The target is flagellar protein FlgN from a Gammaproteobacteria bacterium: MAIAELSLILQDITEHLTQLVRTLESEHLALVDNDLDAIIQAASDKNRSFELLEDLEKERHALLLAAGLDFDRNGIMAYLQRGTPRTRSETATLWQQIETLTHRCRKQNQINGIMLEKNRRRTEKALAILKGQTPQTATYTASGETCHTQPRHSLAKA

The starting design is a 63-residue minibinder: GVEEVRRTFRRGLAEVAEARREFEREYGGPSMIMDFFFDFAEQDVDIDFHLARLDELAKAAAS

Predicted complex (target, then binder):
Amino acid sequence: MAIAELSLILQDITEHLTQLVRTLESEHLALVDNDLDAIIQAASDKNRSFELLEDLEKERHALLLAAGLDFDRNGIMAYLQRGTPRTRSETATLWQQIETLTHRCRKQNQINGIMLEKNRRRTEKALAILKGQTPQTATYTASGETCHTQPRHSLAKA
Amino acid sequence: GVEEVRRTFRRGLAEVAEARREFEREYGGPSMIMDFFFDFAEQDVDIDFHLARLDELAKAAAS
């Protein structure tokens, strides 16, 4: 029973991560083209994916916590020892897929962050030219403090 | 446009950091999957700022 529930949760996480990879790829293209409507659509799709995956991750954590297990690969593998050999193999495969998809999402988000910073610099230069200004804060390096209306320093960390 | 994106996210960097801490507190540590989403939320604050600047550019170009 419990092994079947974990497998279903992991299956759902895998499906939503797969869709999230596609959304991040669409975001990349939108950023390359500086396509405002496409950027907005990708942001909306990411937010929906975030909400769905957050709920699933909370379910996974609750299941492992109730079993007294860690939330990482070791906890997953320990949980699987309670199931059949077939169920263990299928669930282990799903977890490896999740690890791979998560790495793919992180890498694509990092690429998107680099493109965002390039486009941000281009946009600021264009604004300065249209307003008759030299970009005075050429640093664009915002200190990373609680500036919610200014560029932040760590765009590429994702 | 831009206002719609901002309404959807409703988050700043401080709010994202607080959400990460609350999750880690409740669930006894970081999560490989949720850490990644908190990183996304941080980048989305920057995207929201960029969209506002694009809107400003479009207005400046129209005048």

The site runs along several FlgN helices, and the binder's second helix covers most of it. At one end, binder M32, F36, F37 and F40 meet a largely hydrophobic surface that includes target L20, F50, L53 and W95. In the middle, binder Q43 and D44 face target N109, K46 and E27. At the far end, binder L54, L57 and A60 lie along target T123 to L130. All structures and binding outcomes here come from computation rather than measurement.

Round 1 is D39Y/L57S, and the prediction for FlgN binding is strongly unfavorable. Binder L57 starts out against target A126 and L127, while binder D39 only grazes target N109. The variant cannot be placed reliably on the target. Losing leucine's hydrophobic surface is a plausible cause, but this round cannot separate the edits. The start remains the working design.

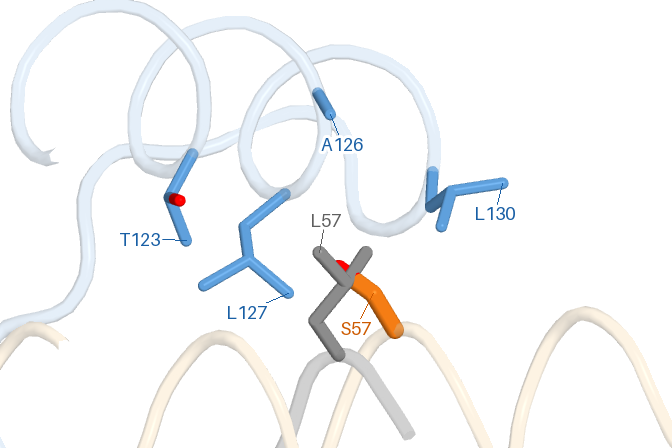
L57S near target A126 and L127, with the old side chain gray, the new one orange and target residues blue. These views use one predicted model apiece and draw its polar contacts as dashes; some don't hold up in repeat predictions, and the text doesn't count them.

In round 2's F49V variant, predicted recognition of FlgN is intact. Binder F49 only brushes target E124, and valine makes no consistent contact, so there seems little to lose. The edit is not kept, since a tie leaves the working design in place.

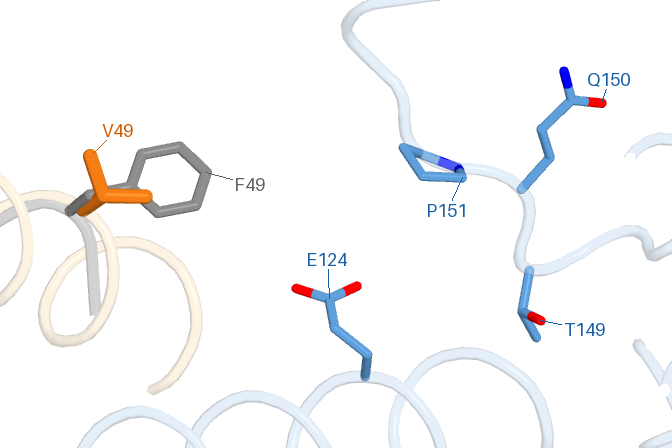
F49V with target E124, T149, Q150 and P151.

Round 3 gives the binder L57E, which is predicted to underperform the working design. No dependable pose emerges, but a carboxylate is presumably a poor substitute for leucine against nonpolar target A126 and L127.

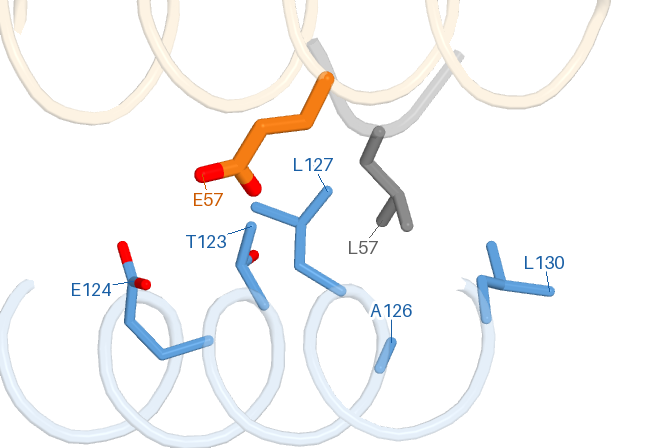
L57E, laid onto the earlier design's pose, near target E124, A126 and L127.

If the binder takes on Y27H, as in round 4, its engagement is expected to be preserved. Tyrosine rests on target K58 and H61, whereas histidine only skims target H61, L65 and F71. This first-helix packing apparently contributes little, though the working design keeps its tyrosine.

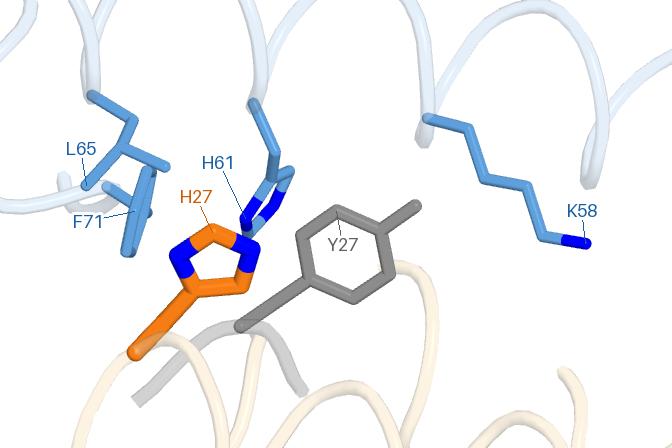
Y27H among target K58, H61, L65 and F71.

Round 5's L57R variant is a weaker predicted binder than the working design. Its placement is uncertain, so its contacts are unknown. With both charges faring poorly, the likely issue is loss of leucine's nonpolar fit against target A126 and L127.

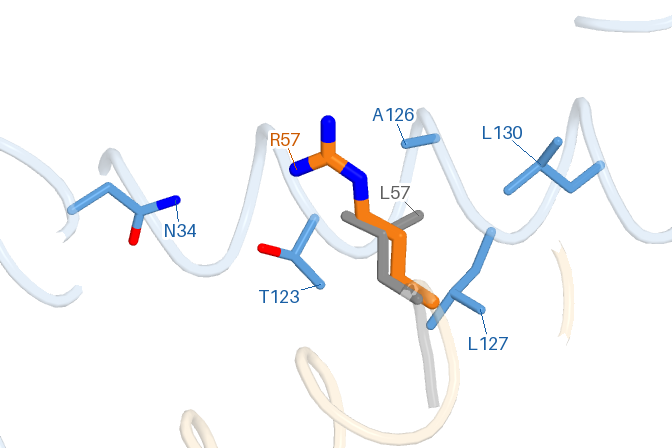
L57R beside target T123, A126, L127 and L130.

Round 6 is F40L, and the computed effect is strongly favorable. Phenylalanine contacts target L20, L24 and N109; leucine keeps target L20 and reaches target K46. Elsewhere, binder D39 gains a salt bridge to target R106 and binder Y27 a backbone hydrogen bond to target H61, while the first helix loses contacts with target I40 and A43. A smaller, more flexible hydrophobe may let the second helix settle more comfortably. F40L is carried forward.

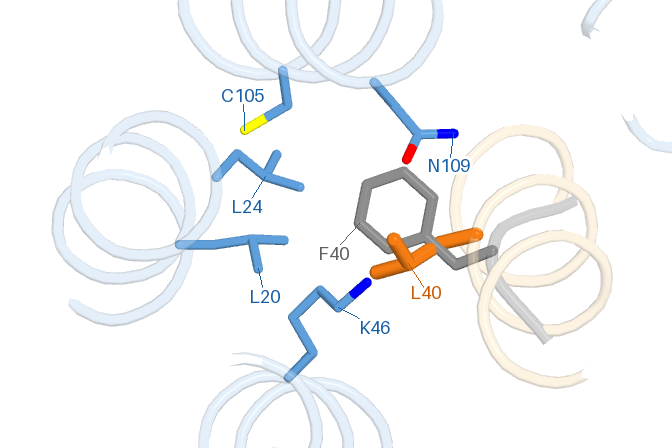
F40L among target L20, L24, K46 and N109.

In round 7's L51F/R53K variant, modelled recognition is about unchanged. Binder F51 adds target N34, D35 and L36 to leucine's contact with target I39, but binder K53 gives up arginine's salt bridge to target E124. The effects may cancel, or both may be small. Neither edit is kept.

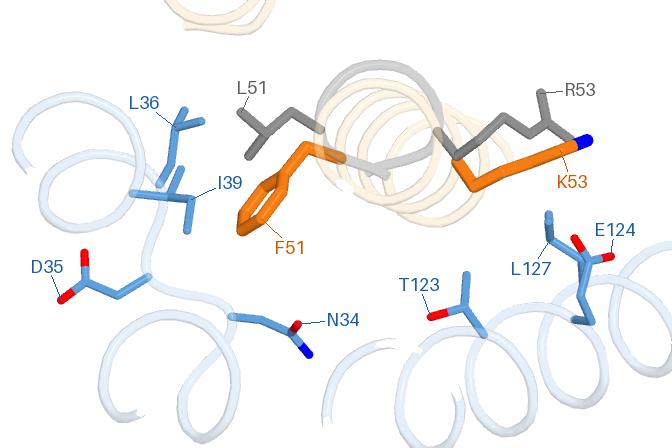
L51F/R53K with target L36, I39, E124 and L127.

Round 8's binder carries F37Y/D39Y and is predicted to underperform the working design. Binder Y37 retains phenylalanine's contact with target F50 but loses target L53. Binder Y39 trades the salt bridge to target R106 for a glancing contact with target N109. Either loss could be responsible.

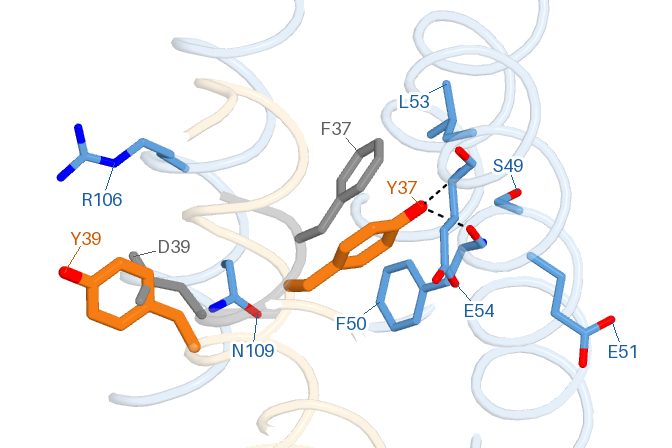
F37Y/D39Y with target F50, L53, R106 and N109.

With M32F/F37P in round 9, engagement is expected to be severely impaired. In the working design, binder M32 lies against target W95, E99 and T102, and binder F37 against target F50 and L53. The variant has no trustworthy pose. Proline may disrupt the helix, and a rigid ring may not fit where methionine does.

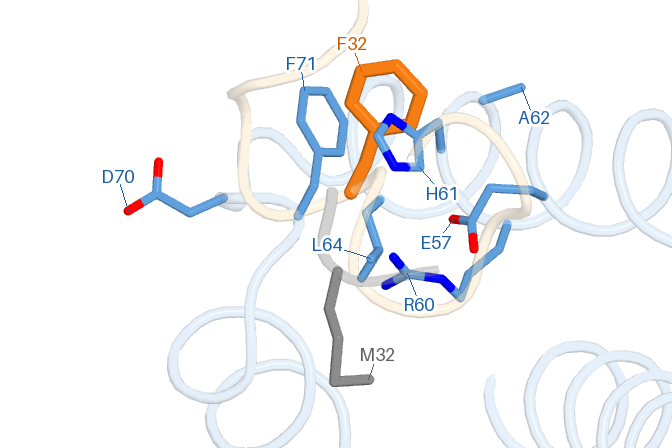
M32F, laid onto the earlier design's pose, near target E57, H61 and F71.

Round 10's F36Y variant is a far weaker predicted binder than the working design. Tyrosine keeps phenylalanine's contacts with target L20, C105 and R106 and adds target T102, so those contacts do not explain the drop. One possibility is that the hydroxyl becomes buried without a hydrogen-bond partner.

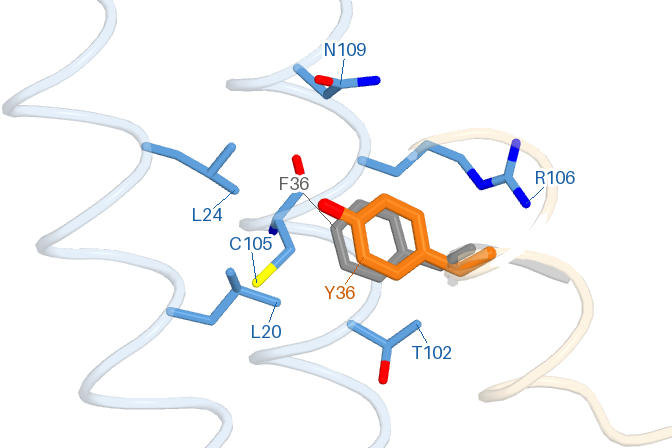
F36Y among target L20, T102, C105 and R106.

Round 11 is Q43L, with essentially no predicted effect. Glutamine hydrogen-bonds to target N109, including its backbone, while leucine instead leans on target N112, G113 and L116. New packing may make up for the lost polar bonds. The working design retains glutamine.

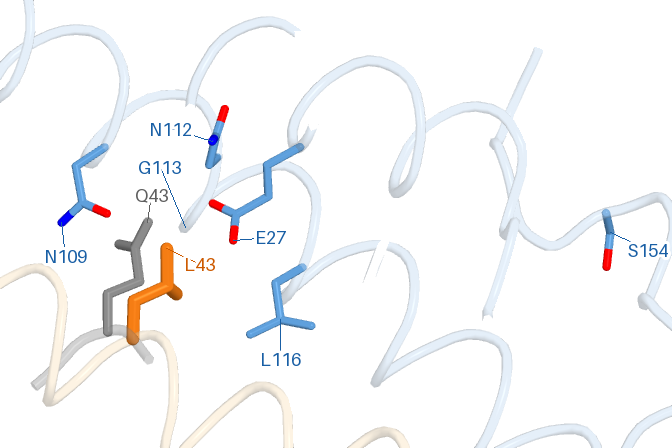
Q43L near target N109, N112, G113 and L116.

In round 12's L54N variant, computed recognition holds steady. Asparagine preserves leucine's contacts with target L36 and T123 and adds a hydrogen bond to that threonine. Having a partner may be why a polar group is tolerated here. The edit is not carried forward.

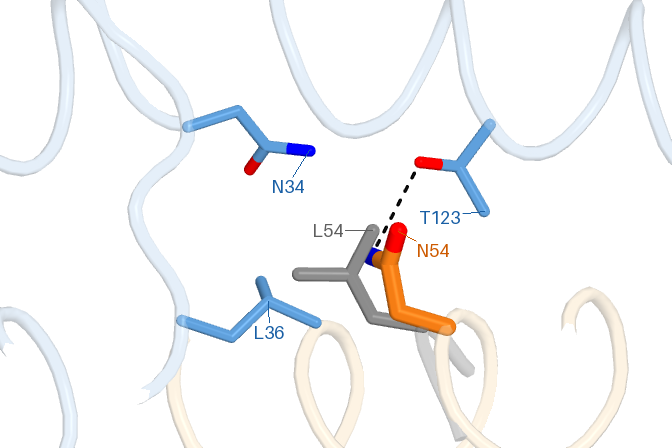
L54N beside target N34, L36 and T123.

Round 13 puts I47E on the binder, which is predicted to fall behind the working design. Glutamate keeps isoleucine's contact with target L116, adds target I39 and forms a salt bridge with target K46, but it also sits close to target E27. Charge repulsion and the cost of shedding water probably outweigh the new ion pair.

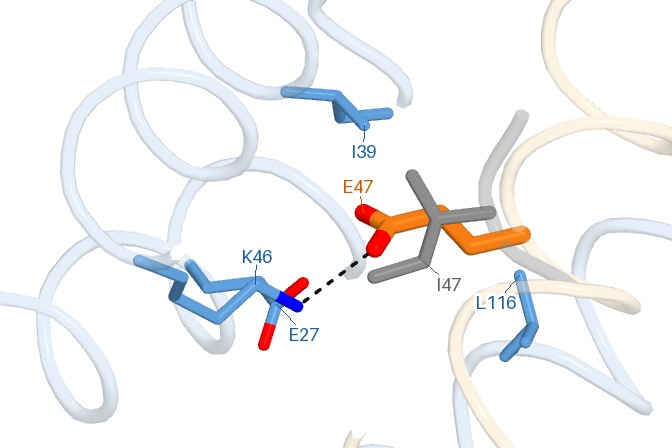
I47E among target E27, I39, K46 and L116.

If the binder takes on L57K, as in round 14, engagement is expected to be impaired. Lysine touches target T123, A126 and L127, just as leucine does in the working design, so the contacts alone give no reason. As with the other replacements here, a polar end group seems ill suited to this mostly nonpolar patch.

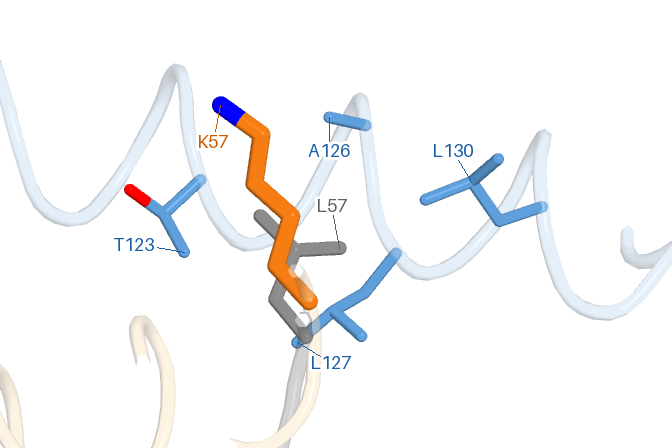
L57K beside target T123, A126, L127 and L130.

Round 15's D44N variant is a stronger predicted binder than the working design. Aspartate forms a salt bridge with target K46 but lies near the like charge of target E27. Neutral asparagine hydrogen-bonds to target K46, N47 and the backbone of A43, and also contacts target F50. The amide probably helps by removing repulsion and by donating hydrogen bonds, which a carboxylate cannot do. D44N joins F40L in the working design.

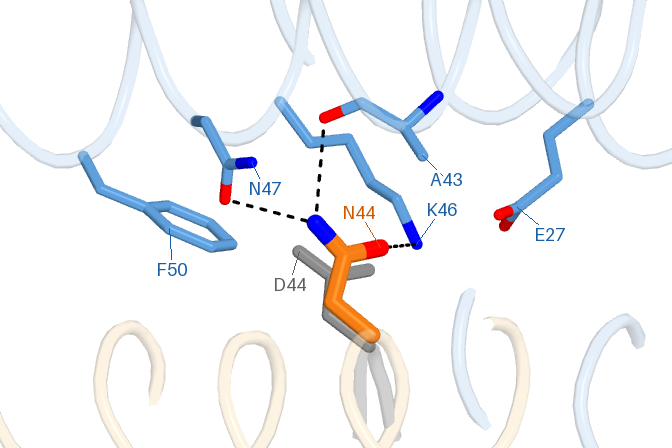
D44N among target E27, A43, K46, N47 and F50.

Round 16 is F9I/F37E, and the predicted effect is neutral. Binder position 9 has no persistent target contact before or after. Binder E37 keeps phenylalanine's contact with target F50, reaches target L53, and hydrogen-bonds to target S49 and the backbone of F50. An aromatic ring therefore seems dispensable here, though neither edit is kept.

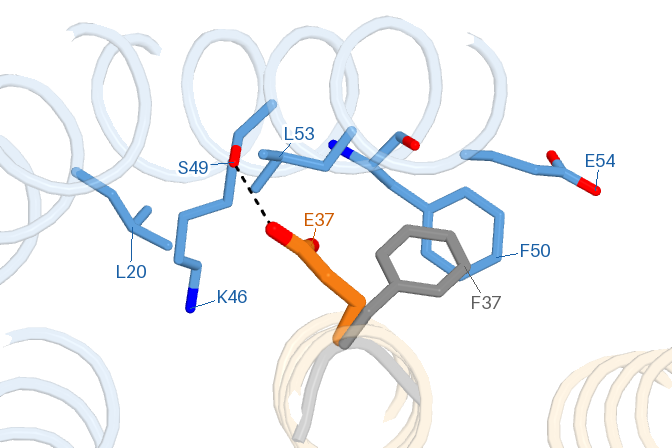
F37E near target S49, F50 and L53.

In round 17's D39I/L40P variant, modelled recognition is much poorer. Binder I39 cannot form the salt bridge to target R106. Binder P40 holds on to target F50 and N109 but loses target L20 and K46, and nearby binder N44 loses its bond to the backbone of target A43. That fits a helix distorted by proline, although the missing salt bridge may also contribute.

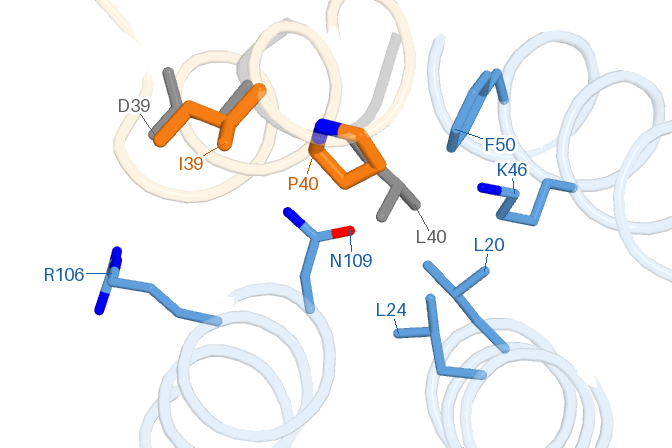
D39I/L40P with target L20, K46, F50, R106 and N109.

Round 18's binder carries F37L/L40V and is predicted to outperform the working design. Binder L37 touches target L53 as well as F50, while binder V40 keeps target K46 and N109 and lets go of target L20 and F50. Binder F38, I47 and H50 gain contacts with target F50, I39 and R120, respectively. Smaller side chains may let the helix seat more closely, but neither edit can be credited alone. Both are kept.

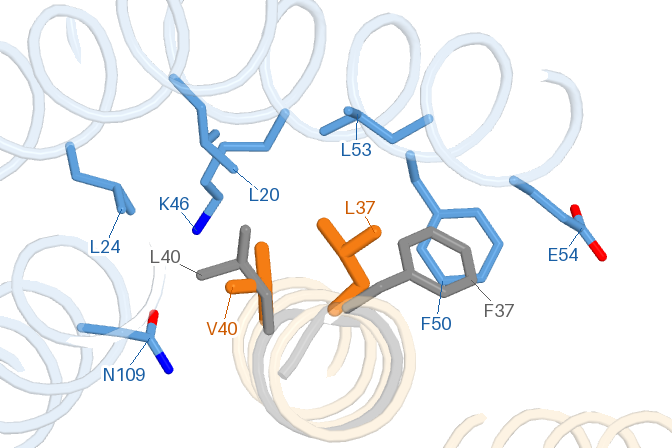
F37L/L40V with target L20, K46, F50, L53 and N109.

The best design overall is the start plus F37L/F40V/D44N, with a confidently modelled interface and far better predicted binding than the start: GVEEVRRTFRRGLAEVAEARREFEREYGGPSMIMDFLFDVAEQNVDIDFHLARLDELAKAAAS

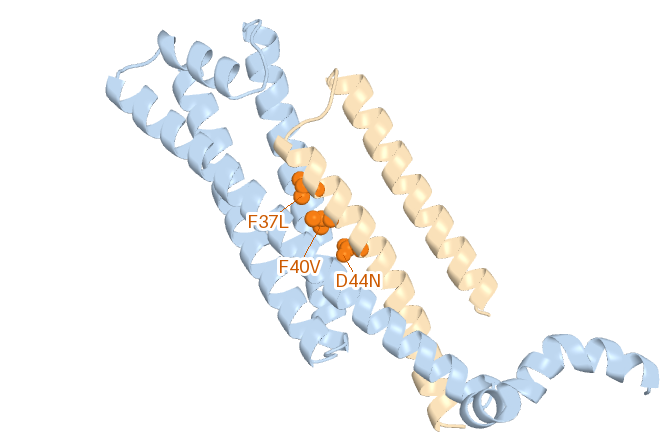
The final complex, with FlgN pale blue, the binder pale orange and the side chains changed by F37L/F40V/D44N as orange spheres.

The predictions favor a continuous helix with hydrophobic contacts at both ends. Binder position 36 does best with phenylalanine against target L20, C105 and R106, where even an added hydroxyl is costly. Binder position 57 prefers leucine to either charge against target A126 and L127, and position 47 prefers isoleucine to glutamate against target L116. Between the ends, the favored binder residues are a modest aliphatic side chain at 40 (leucine, or valine together with leucine at 37) and a neutral amide at 44, facing target K46 and N47.

Binder positions 27, 43, 49 and 54 each tolerate the one substitution tried. Keeping binder D39 opposite target R106 looks prudent, although it is never edited alone. The predictions argue against acidic side chains near target E27, polar replacements for binder L57 and, on the evidence of paired edits only, proline within the binding helix.